Side-chain replacements in a nanobody against mouse tRNA-specific adenosine deaminase 2

The target is the CMP/dCMP-type deaminase domain of mouse tRNA-specific adenosine deaminase 2.

Target sequence: QETEKWMEEAMRMAKEALENIEVPVGCLMVYNNEVVGKGRNEVNQTKNATRHAEMVAIDQVLDWCHQHGQSPSTVFEHTVLYVTVEPCIMCAAALRLMKIPLVVYGCQNERFGGCGSVLNIASADL

Starting nanobody, numbered sequentially along the chain: QVQLVESGGGLVQPGGSLRLSCAASGFLFEFDYSTWVRQAPGKGPEWIADIDRNGPDYRDDSTKGRFTISRDNAKNTLYLQMTSLKPEDTALYYCTAEKRYEGKYYYILVYRGPGTQVTVSS

Predicted structure:
Amino acid sequence: QETEKWMEEAMRMAKEALENIEVPVGCLMVYNNEVVGKGRNEVNQTKNATRHAEMVAIDQVLDWCHQHGQSPSTVFEHTVLYVTVEPCIMCAAALRLMKIPLVVYGCQNERFGGCGSVLNIASADL
Amino acid sequence: QVQLVESGGGLVQPGGSLRLSCAASGFLFEFDYSTWVRQAPGKGPEWIADIDRNGPDYRDDSTKGRFTISRDNAKNTLYLQMTSLKPEDTALYYCTAEKRYEGKYYYILVYRGPGTQVTVSS
Repeated sequence: QETEKWMEEAMRMAKEALENIEVPVGCLMVYNNEVVGKGRNEVNQTKNATRHAEMVAIDQVLDWCHQHGQSPSTVFEHTVLYVTVEPCIMCAAALRLMKIPLVVYGCQNERFGGCGSVLNIASADL
Repeated sequence: QVQLVESGGGLVQPGGSLRLSCAASGFLFEFDYSTWVRQAPGKGPEWIADIDRNGPDYRDDSTKGRFTISRDNAKNTLYLQMTSLKPEDTALYYCTAEKRYEGKYYYILVYRGPGTQVTVSS
């Protein structure tokens, strides 16, 4: 149920990106039930929107850690990534290096109805 | 409980060899993606190599040709064979492993061991 909450939020971010004529990818990093990093595709010159979204989120978590006096390694080790599409190989590598223990991606078509069409558009544009 | 435990590190002279092991319990390397990563004091982590059902891939130019990743499914153990060791190879070496499953969503669980120290010095 916590997973549903965060995945629904990531999906809302993806829908917002689509409505603003951007690749519809939503990405949240959650630490202690708090969003500490968000990534959405605001850069449409990259060929890999999913990779960019995860990297934006990582940078935000780093900023959050600096602002709150927290160790990045401690925060990432307890952070879950929720993202609307599967991370690309390079983003996945970055996530492993940050030691993120769990990545949740995609959605089943039952809950959101149109989730597949939003995710398909993001995949096709890559 | 999933546990990954590395071993085989230690002090070795330049030009020497070591074989690192990563033993898993509660997790099977055969069906999942696994990596070796190293981190020297004061430096960022470096992705050395990974292995899945399609075989090994090497990600670090400075260790290609000298380091070999492999696994023994019968022993549920991941290996890193290191040869021609240099002082710059001194680092903490750790393994990671992924377990993928499907539910309402797709999940990637990432596990990591505490690491084994390799020190290359005269």

Every structure and outcome here comes from computational prediction, and nothing has been measured in a laboratory.

The first candidate is Y105M, in the binder's CDR3 loop, where Tyr105 rests against the target's Thr3, Glu4, Met7, Val104 and Cys107. It is probably a poorer predicted binder, so the starting design remains the incumbent, the best design so far. The nanobody docks differently, with methionine against target Met11, Gly106, Cys107 and Gln108. The broad ring may be needed to span the target's first helix and the nearby strand.

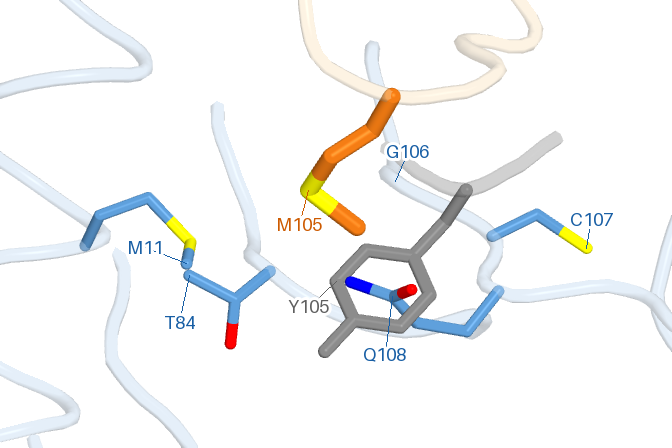
Y105M, with the old binder laid onto the new pose, shows the old side chain in gray, the new one in orange and target Met11, Gly106, Cys107 and Gln108 in blue. The close-ups each come from a single predicted structure, whose polar contacts are dashed; only those that persist from model to model count as bonds in the text.

Y33L replaces a CDR1 tyrosine that leans on target Arg96. The candidate is neither a better nor a poorer predicted binder, and the incumbent stays. Leucine finds no lasting partner and the binding orientation changes, which suggests that the tyrosine's contact contributes little.

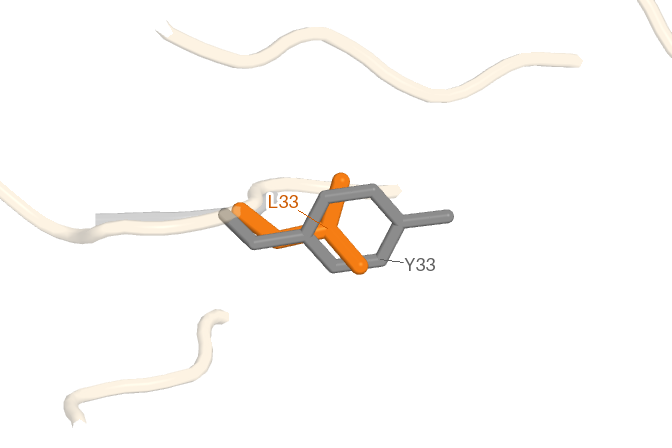
Y33L is shown with the old binder laid onto the new pose and no target residue near enough to draw.

E98W changes the binder's Glu98, a CDR3 residue that forms a salt bridge with target Arg96. The result is a far poorer predicted binder and is set aside. The nanobody can no longer be placed reliably on the target. Loss of the charge pair, the bulk of tryptophan, or both could be responsible.

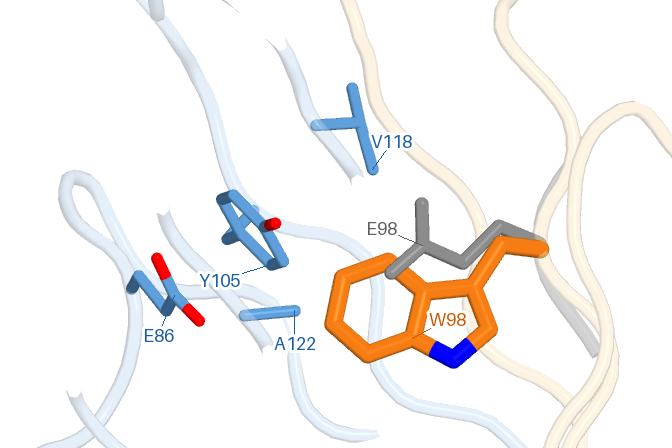
E98W is overlaid near target Glu86, Tyr105, Val118 and Ala122.

Y106M alters the binder's Tyr106 in CDR3, which makes a backbone hydrogen bond with the target's Tyr105 and lies against that residue and Gly106. This is probably a poorer predicted binder, and it is not kept. Methionine preserves the backbone bond and touches target Tyr105, Cys107 and Cys115. New contacts appear elsewhere, but binder Tyr105 leaves target Glu4. A flexible chain may support this stretch of the loop less well than a ring.

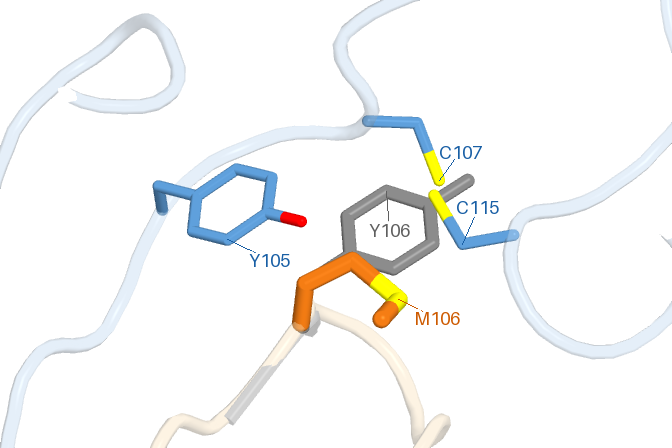
Y106M is overlaid beside target Tyr105, Cys107 and Cys115.

I108R replaces Ile108 of CDR3, whose backbone pairs with target Val103 while its side chain meets target Val103 and Tyr105. As a predicted binder it is level with the incumbent, which stays. Arginine keeps the backbone bond and forms a salt bridge with target Glu86, but binder Arg100 loses its own bridge to that residue. The new charge also sits near the target's positive Arg96, so gains and costs plausibly cancel.

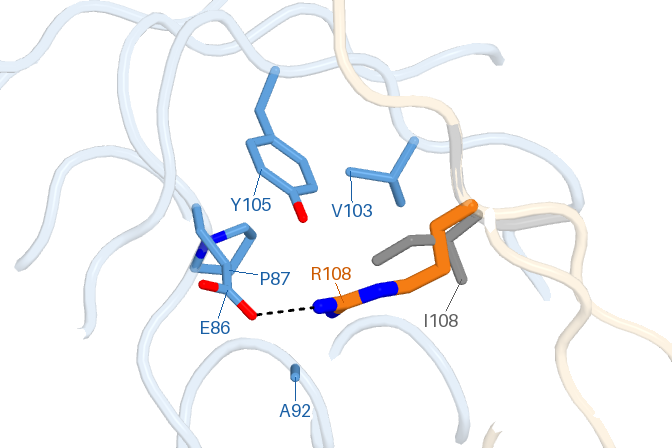
I108R appears among target Glu86, Pro87, Ala92, Val103 and Tyr105.

E98Y returns to the binder glutamate that pairs with target Arg96. This candidate is a far poorer predicted binder, and Glu98 is retained. No dependable docking arrangement emerges. Since two uncharged aromatic residues give the same result, the acid's bridge to Arg96 looks like an anchor, although crowding by either ring cannot be excluded.

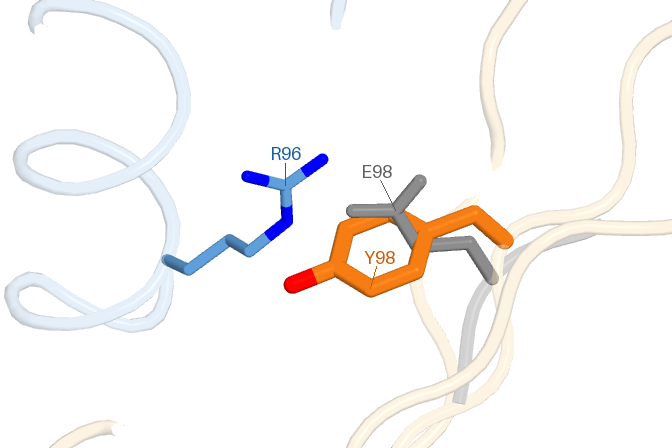
E98Y is drawn with target Arg96.

I108S puts serine in place of the binder isoleucine that touches target Val103 and Tyr105. It is a far better predicted binder and becomes the incumbent. Serine keeps only the backbone bond to Val103. Meanwhile, in the nanobody framework, Gln39 reaches target Leu97 and Pro45 reaches target Ala93 and Ala94, though binder Tyr33 loses its contact with target Arg96. A smaller side chain probably lets the framework settle against the target's helix, so giving up local packing can benefit the interface as a whole.

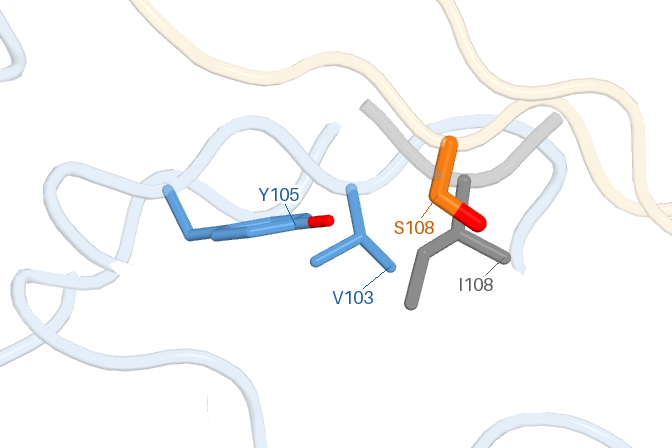
I108S is shown next to target Val103 and Tyr105.

With Ser108 carried forward, Y106W enlarges the binder ring that now lies along target Tyr105, Gly106, Cys107 and Gln108. The candidate is a comparable predicted binder, leaving the incumbent in place. Tryptophan holds the backbone bond to target Tyr105 and covers much the same surface, apart from Gly106. The larger ring seems to be tolerated without adding anything.

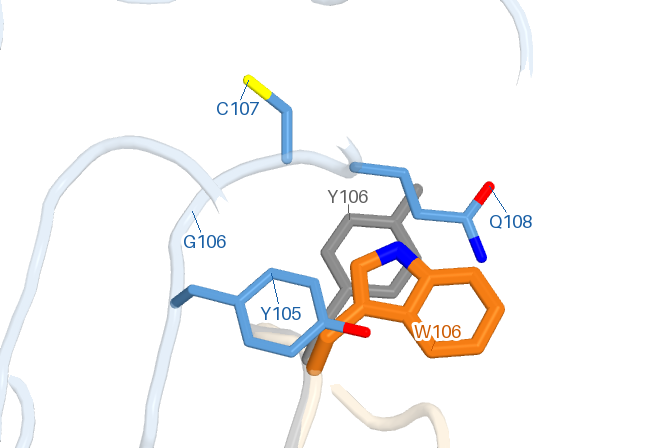
Y106W lies alongside target Tyr105, Gly106, Cys107 and Gln108.

V110L lengthens the binder's Val110 in CDR3, which touches target Arg96 and makes a backbone hydrogen bond with target Pro101. It is likely a poorer predicted binder and is not adopted. Leucine keeps both interactions and adds target Leu95, Ile100 and Val103, but binder Gln39 and Pro45 lose their recently gained helix contacts. The added packing may be too little to repay that loss.

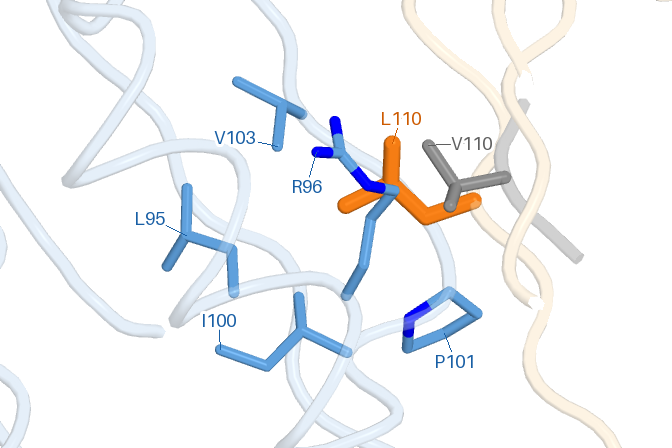
V110L is surrounded by target Leu95, Arg96, Ile100, Pro101 and Val103.

Y106F removes the hydroxyl from binder Tyr106, the residue running along the target from Tyr105 to Gln108. This makes for about as good a predicted binder, so tyrosine stays. Phenylalanine retains the backbone bond and contacts target Tyr105, Cys107 and Val118. Taken with the tryptophan and methionine results, this suggests that an aromatic ring is useful here and the hydroxyl dispensable.

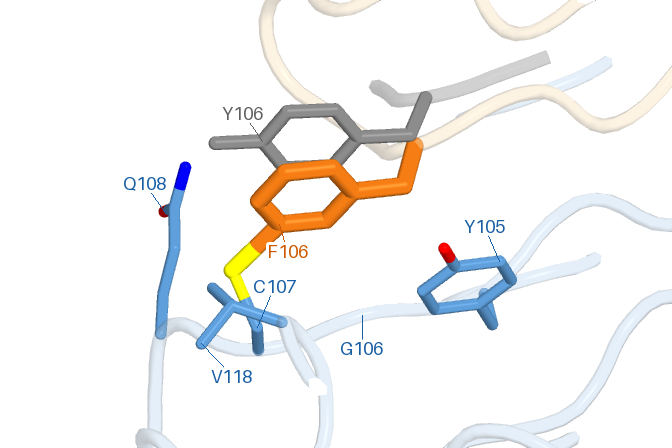
Y106F is pictured with target Tyr105, Gly106, Cys107, Gln108 and Val118.

K104E reverses the charge of Lys104 in CDR3, the salt-bridge partner of target Glu4. A far poorer predicted binder results, and lysine is kept. The nanobody's position on the target becomes uncertain, so no new contacts can be trusted. The likely cause is that attraction to Glu4 has turned into repulsion.

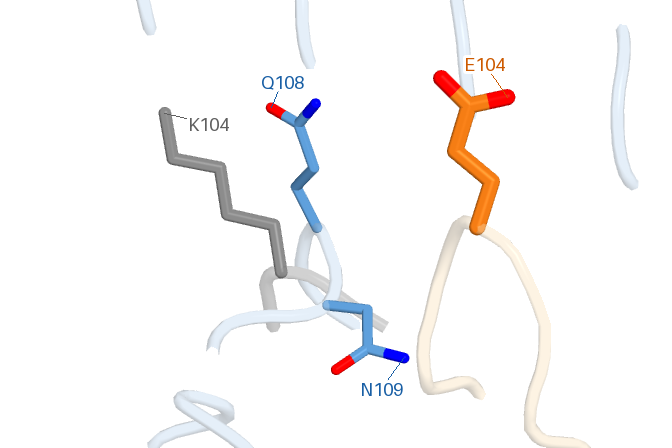
K104E is overlaid near target Gln108 and Asn109.

L109Y exchanges the CDR3 leucine that sits against target Leu102. The candidate is a poorer predicted binder and is dropped. Tyrosine still touches Leu102, but contacts rearrange elsewhere: binder Tyr33 and Glu98 meet target Cys115, while some framework packing on the helix and the bridge from binder Arg100 to target Glu86 disappear. Accommodating the larger ring may disturb the wider fit.

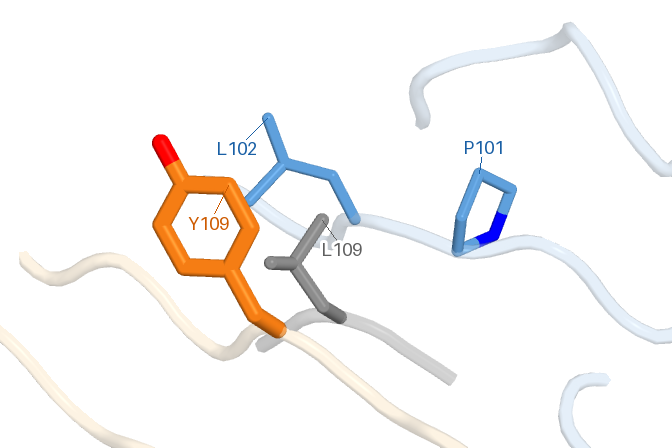
L109Y is shown beside target Pro101 and Leu102.

D50L moves to CDR2, where the binder's Asp50 only grazes target Phe112. Compared with the incumbent, which stays, it is a poorer predicted binder. Leucine and binder Tyr33 both come up against target Gly114 and Cys115, while binder Thr96 loses its hydrogen bond to target Arg96 and binder Tyr107 leaves target Leu102. The new contacts appear to be worth less than those they displace.

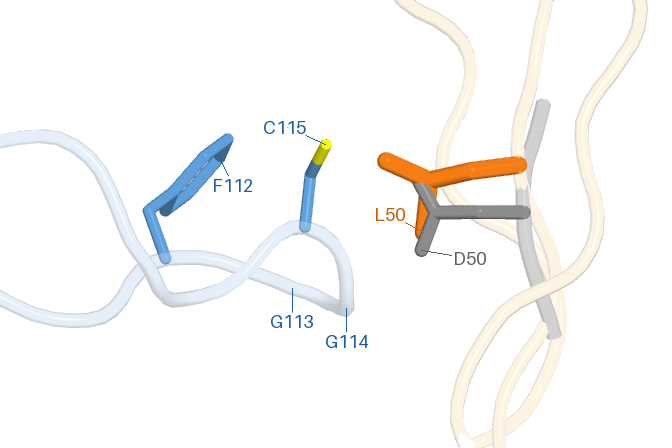
D50L is drawn with target Phe112, Gly113, Gly114 and Cys115.

V110F places a ring at binder Val110, which contacts target Arg96 and pairs with the backbone of target Pro101. This is a better predicted binder, and Phe110 joins Ser108 in the incumbent. Phenylalanine keeps the backbone bond and nestles among target Ala92, Leu95, Arg96 and Val103. The same framework contacts are lost as with leucine, so the difference probably lies in the side chain itself. A broad, rigid ring may fill this hollow well enough to cover the cost, where a branched chain does not.

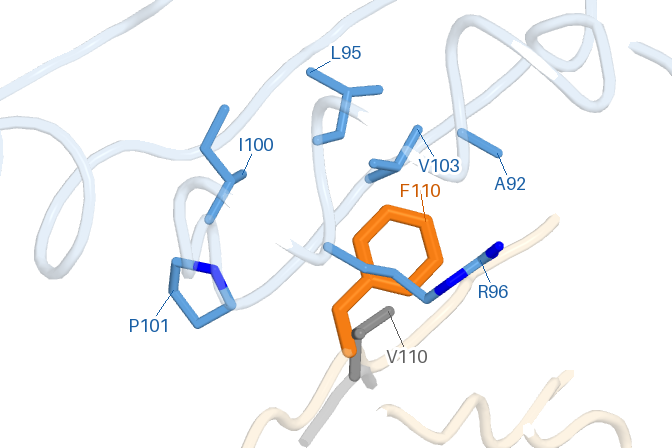
V110F sits among target Ala92, Leu95, Arg96, Ile100, Pro101 and Val103.

Y33D puts an acid in place of the CDR1 tyrosine, which in this incumbent again leans on target Arg96. The candidate is a slightly better predicted binder and takes over as incumbent. Aspartate forms a salt bridge with Arg96, and binder Thr35 gains a hydrogen bond to the same arginine. Binder Gln39 and Pro45 also regain helix contacts. Given that leucine made no difference here in the starting design, the small gain plausibly comes from the complementary charge.

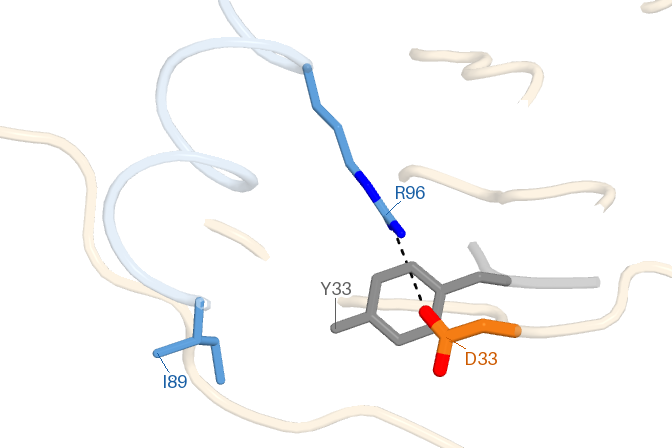
Y33D appears with target Ile89 and Arg96.

S108W replaces the binder serine whose only contact is its backbone bond with target Val103. It is a far poorer predicted binder, so serine remains. Tryptophan keeps that bond and presses on target Pro87, Ala92 and Val103, but the nanobody shifts. Its Asp33 and Thr35 let go of target Arg96, and its Val37 leaves target Leu97. Bulk here seems to wedge the partners apart, consistent with serine's advantage over isoleucine and the lack of gain from arginine.

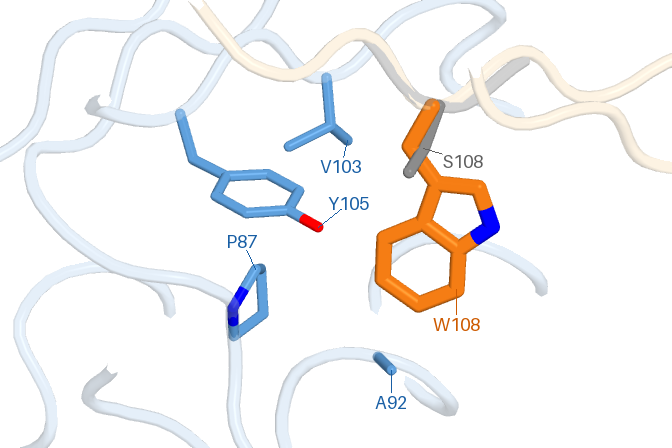
S108W is shown against target Pro87, Ala92, Val103 and Tyr105.

Y101E changes the binder's Tyr101, a CDR3 residue with no persistent target contact. The replacement gives a poorer predicted binder and is not carried forward. Glutamate has no stable partner either, yet binder Gln39 and Pro45 lose contacts with the target helix. The contacts at position 101 do not explain this, though an effect on loop shape or charge balance is possible.

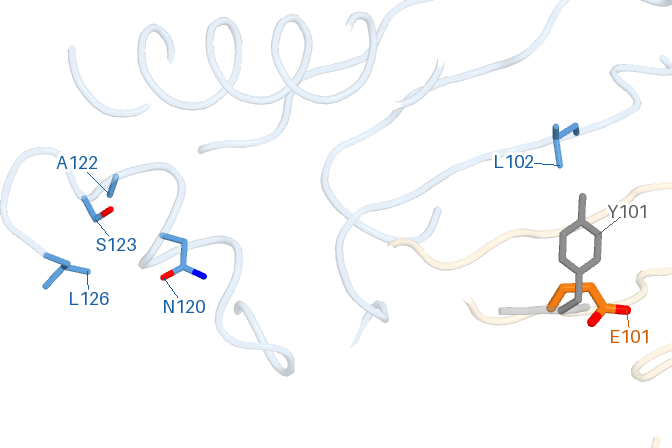
Y101E is pictured with target Leu102, Asn120, Ala122, Ser123 and Leu126.

The best design in the series is Y33D+I108S+V110F, a far better predicted binder than the start, with a confidently modelled interface.

Final sequence: QVQLVESGGGLVQPGGSLRLSCAASGFLFEFDDSTWVRQAPGKGPEWIADIDRNGPDYRDDSTKGRFTISRDNAKNTLYLQMTSLKPEDTALYYCTAEKRYEGKYYYSLFYRGPGTQVTVSS

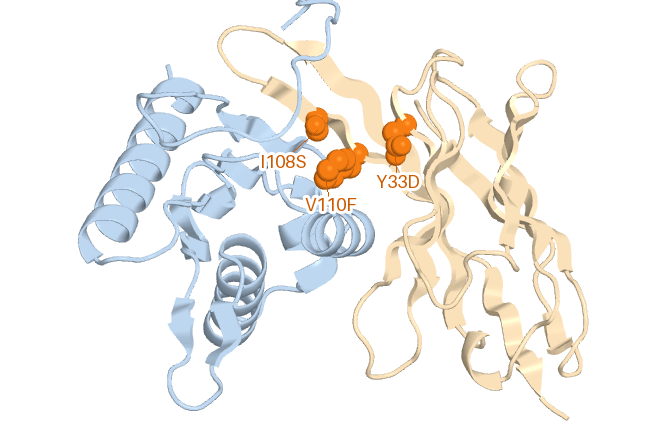
The whole final complex shows the target in pale blue, the binder in pale orange and the side chains from Y33D+I108S+V110F as orange spheres.

Against this target, the predictions favor a CDR3 that runs along the strand, with binder positions 106, 108 and 110 making backbone hydrogen bonds to target Tyr105, Val103 and Pro101. Their side chains have different needs: an aromatic ring is probably best at 106, a small residue such as serine at 108, and phenylalanine at 110. Around them, the binder does best keeping Leu109 against target Leu102 and, probably, Tyr105 against the target's first helix.

The predictions also favor matched charges. Target Arg96 is best met by the binder's acidic Glu98 and, with a smaller benefit, Asp33, supported by hydrogen bonds from Thr35 and Thr96. Target Glu4 calls for a positive partner such as binder Lys104. The framework shares the interface, with Val37, Gln39, Pro45 and Trp47 covering the target helix around Ala93 and Leu97.

The changes to avoid are aromatic residues at binder position 98, glutamate at 101 or 104, bulk at 108, tyrosine at 109, and leucine at 50 and probably at 110. Extra contacts at one side chain are a poor guide to predicted binding when they come at the expense of the hold on target Arg96 and its helix.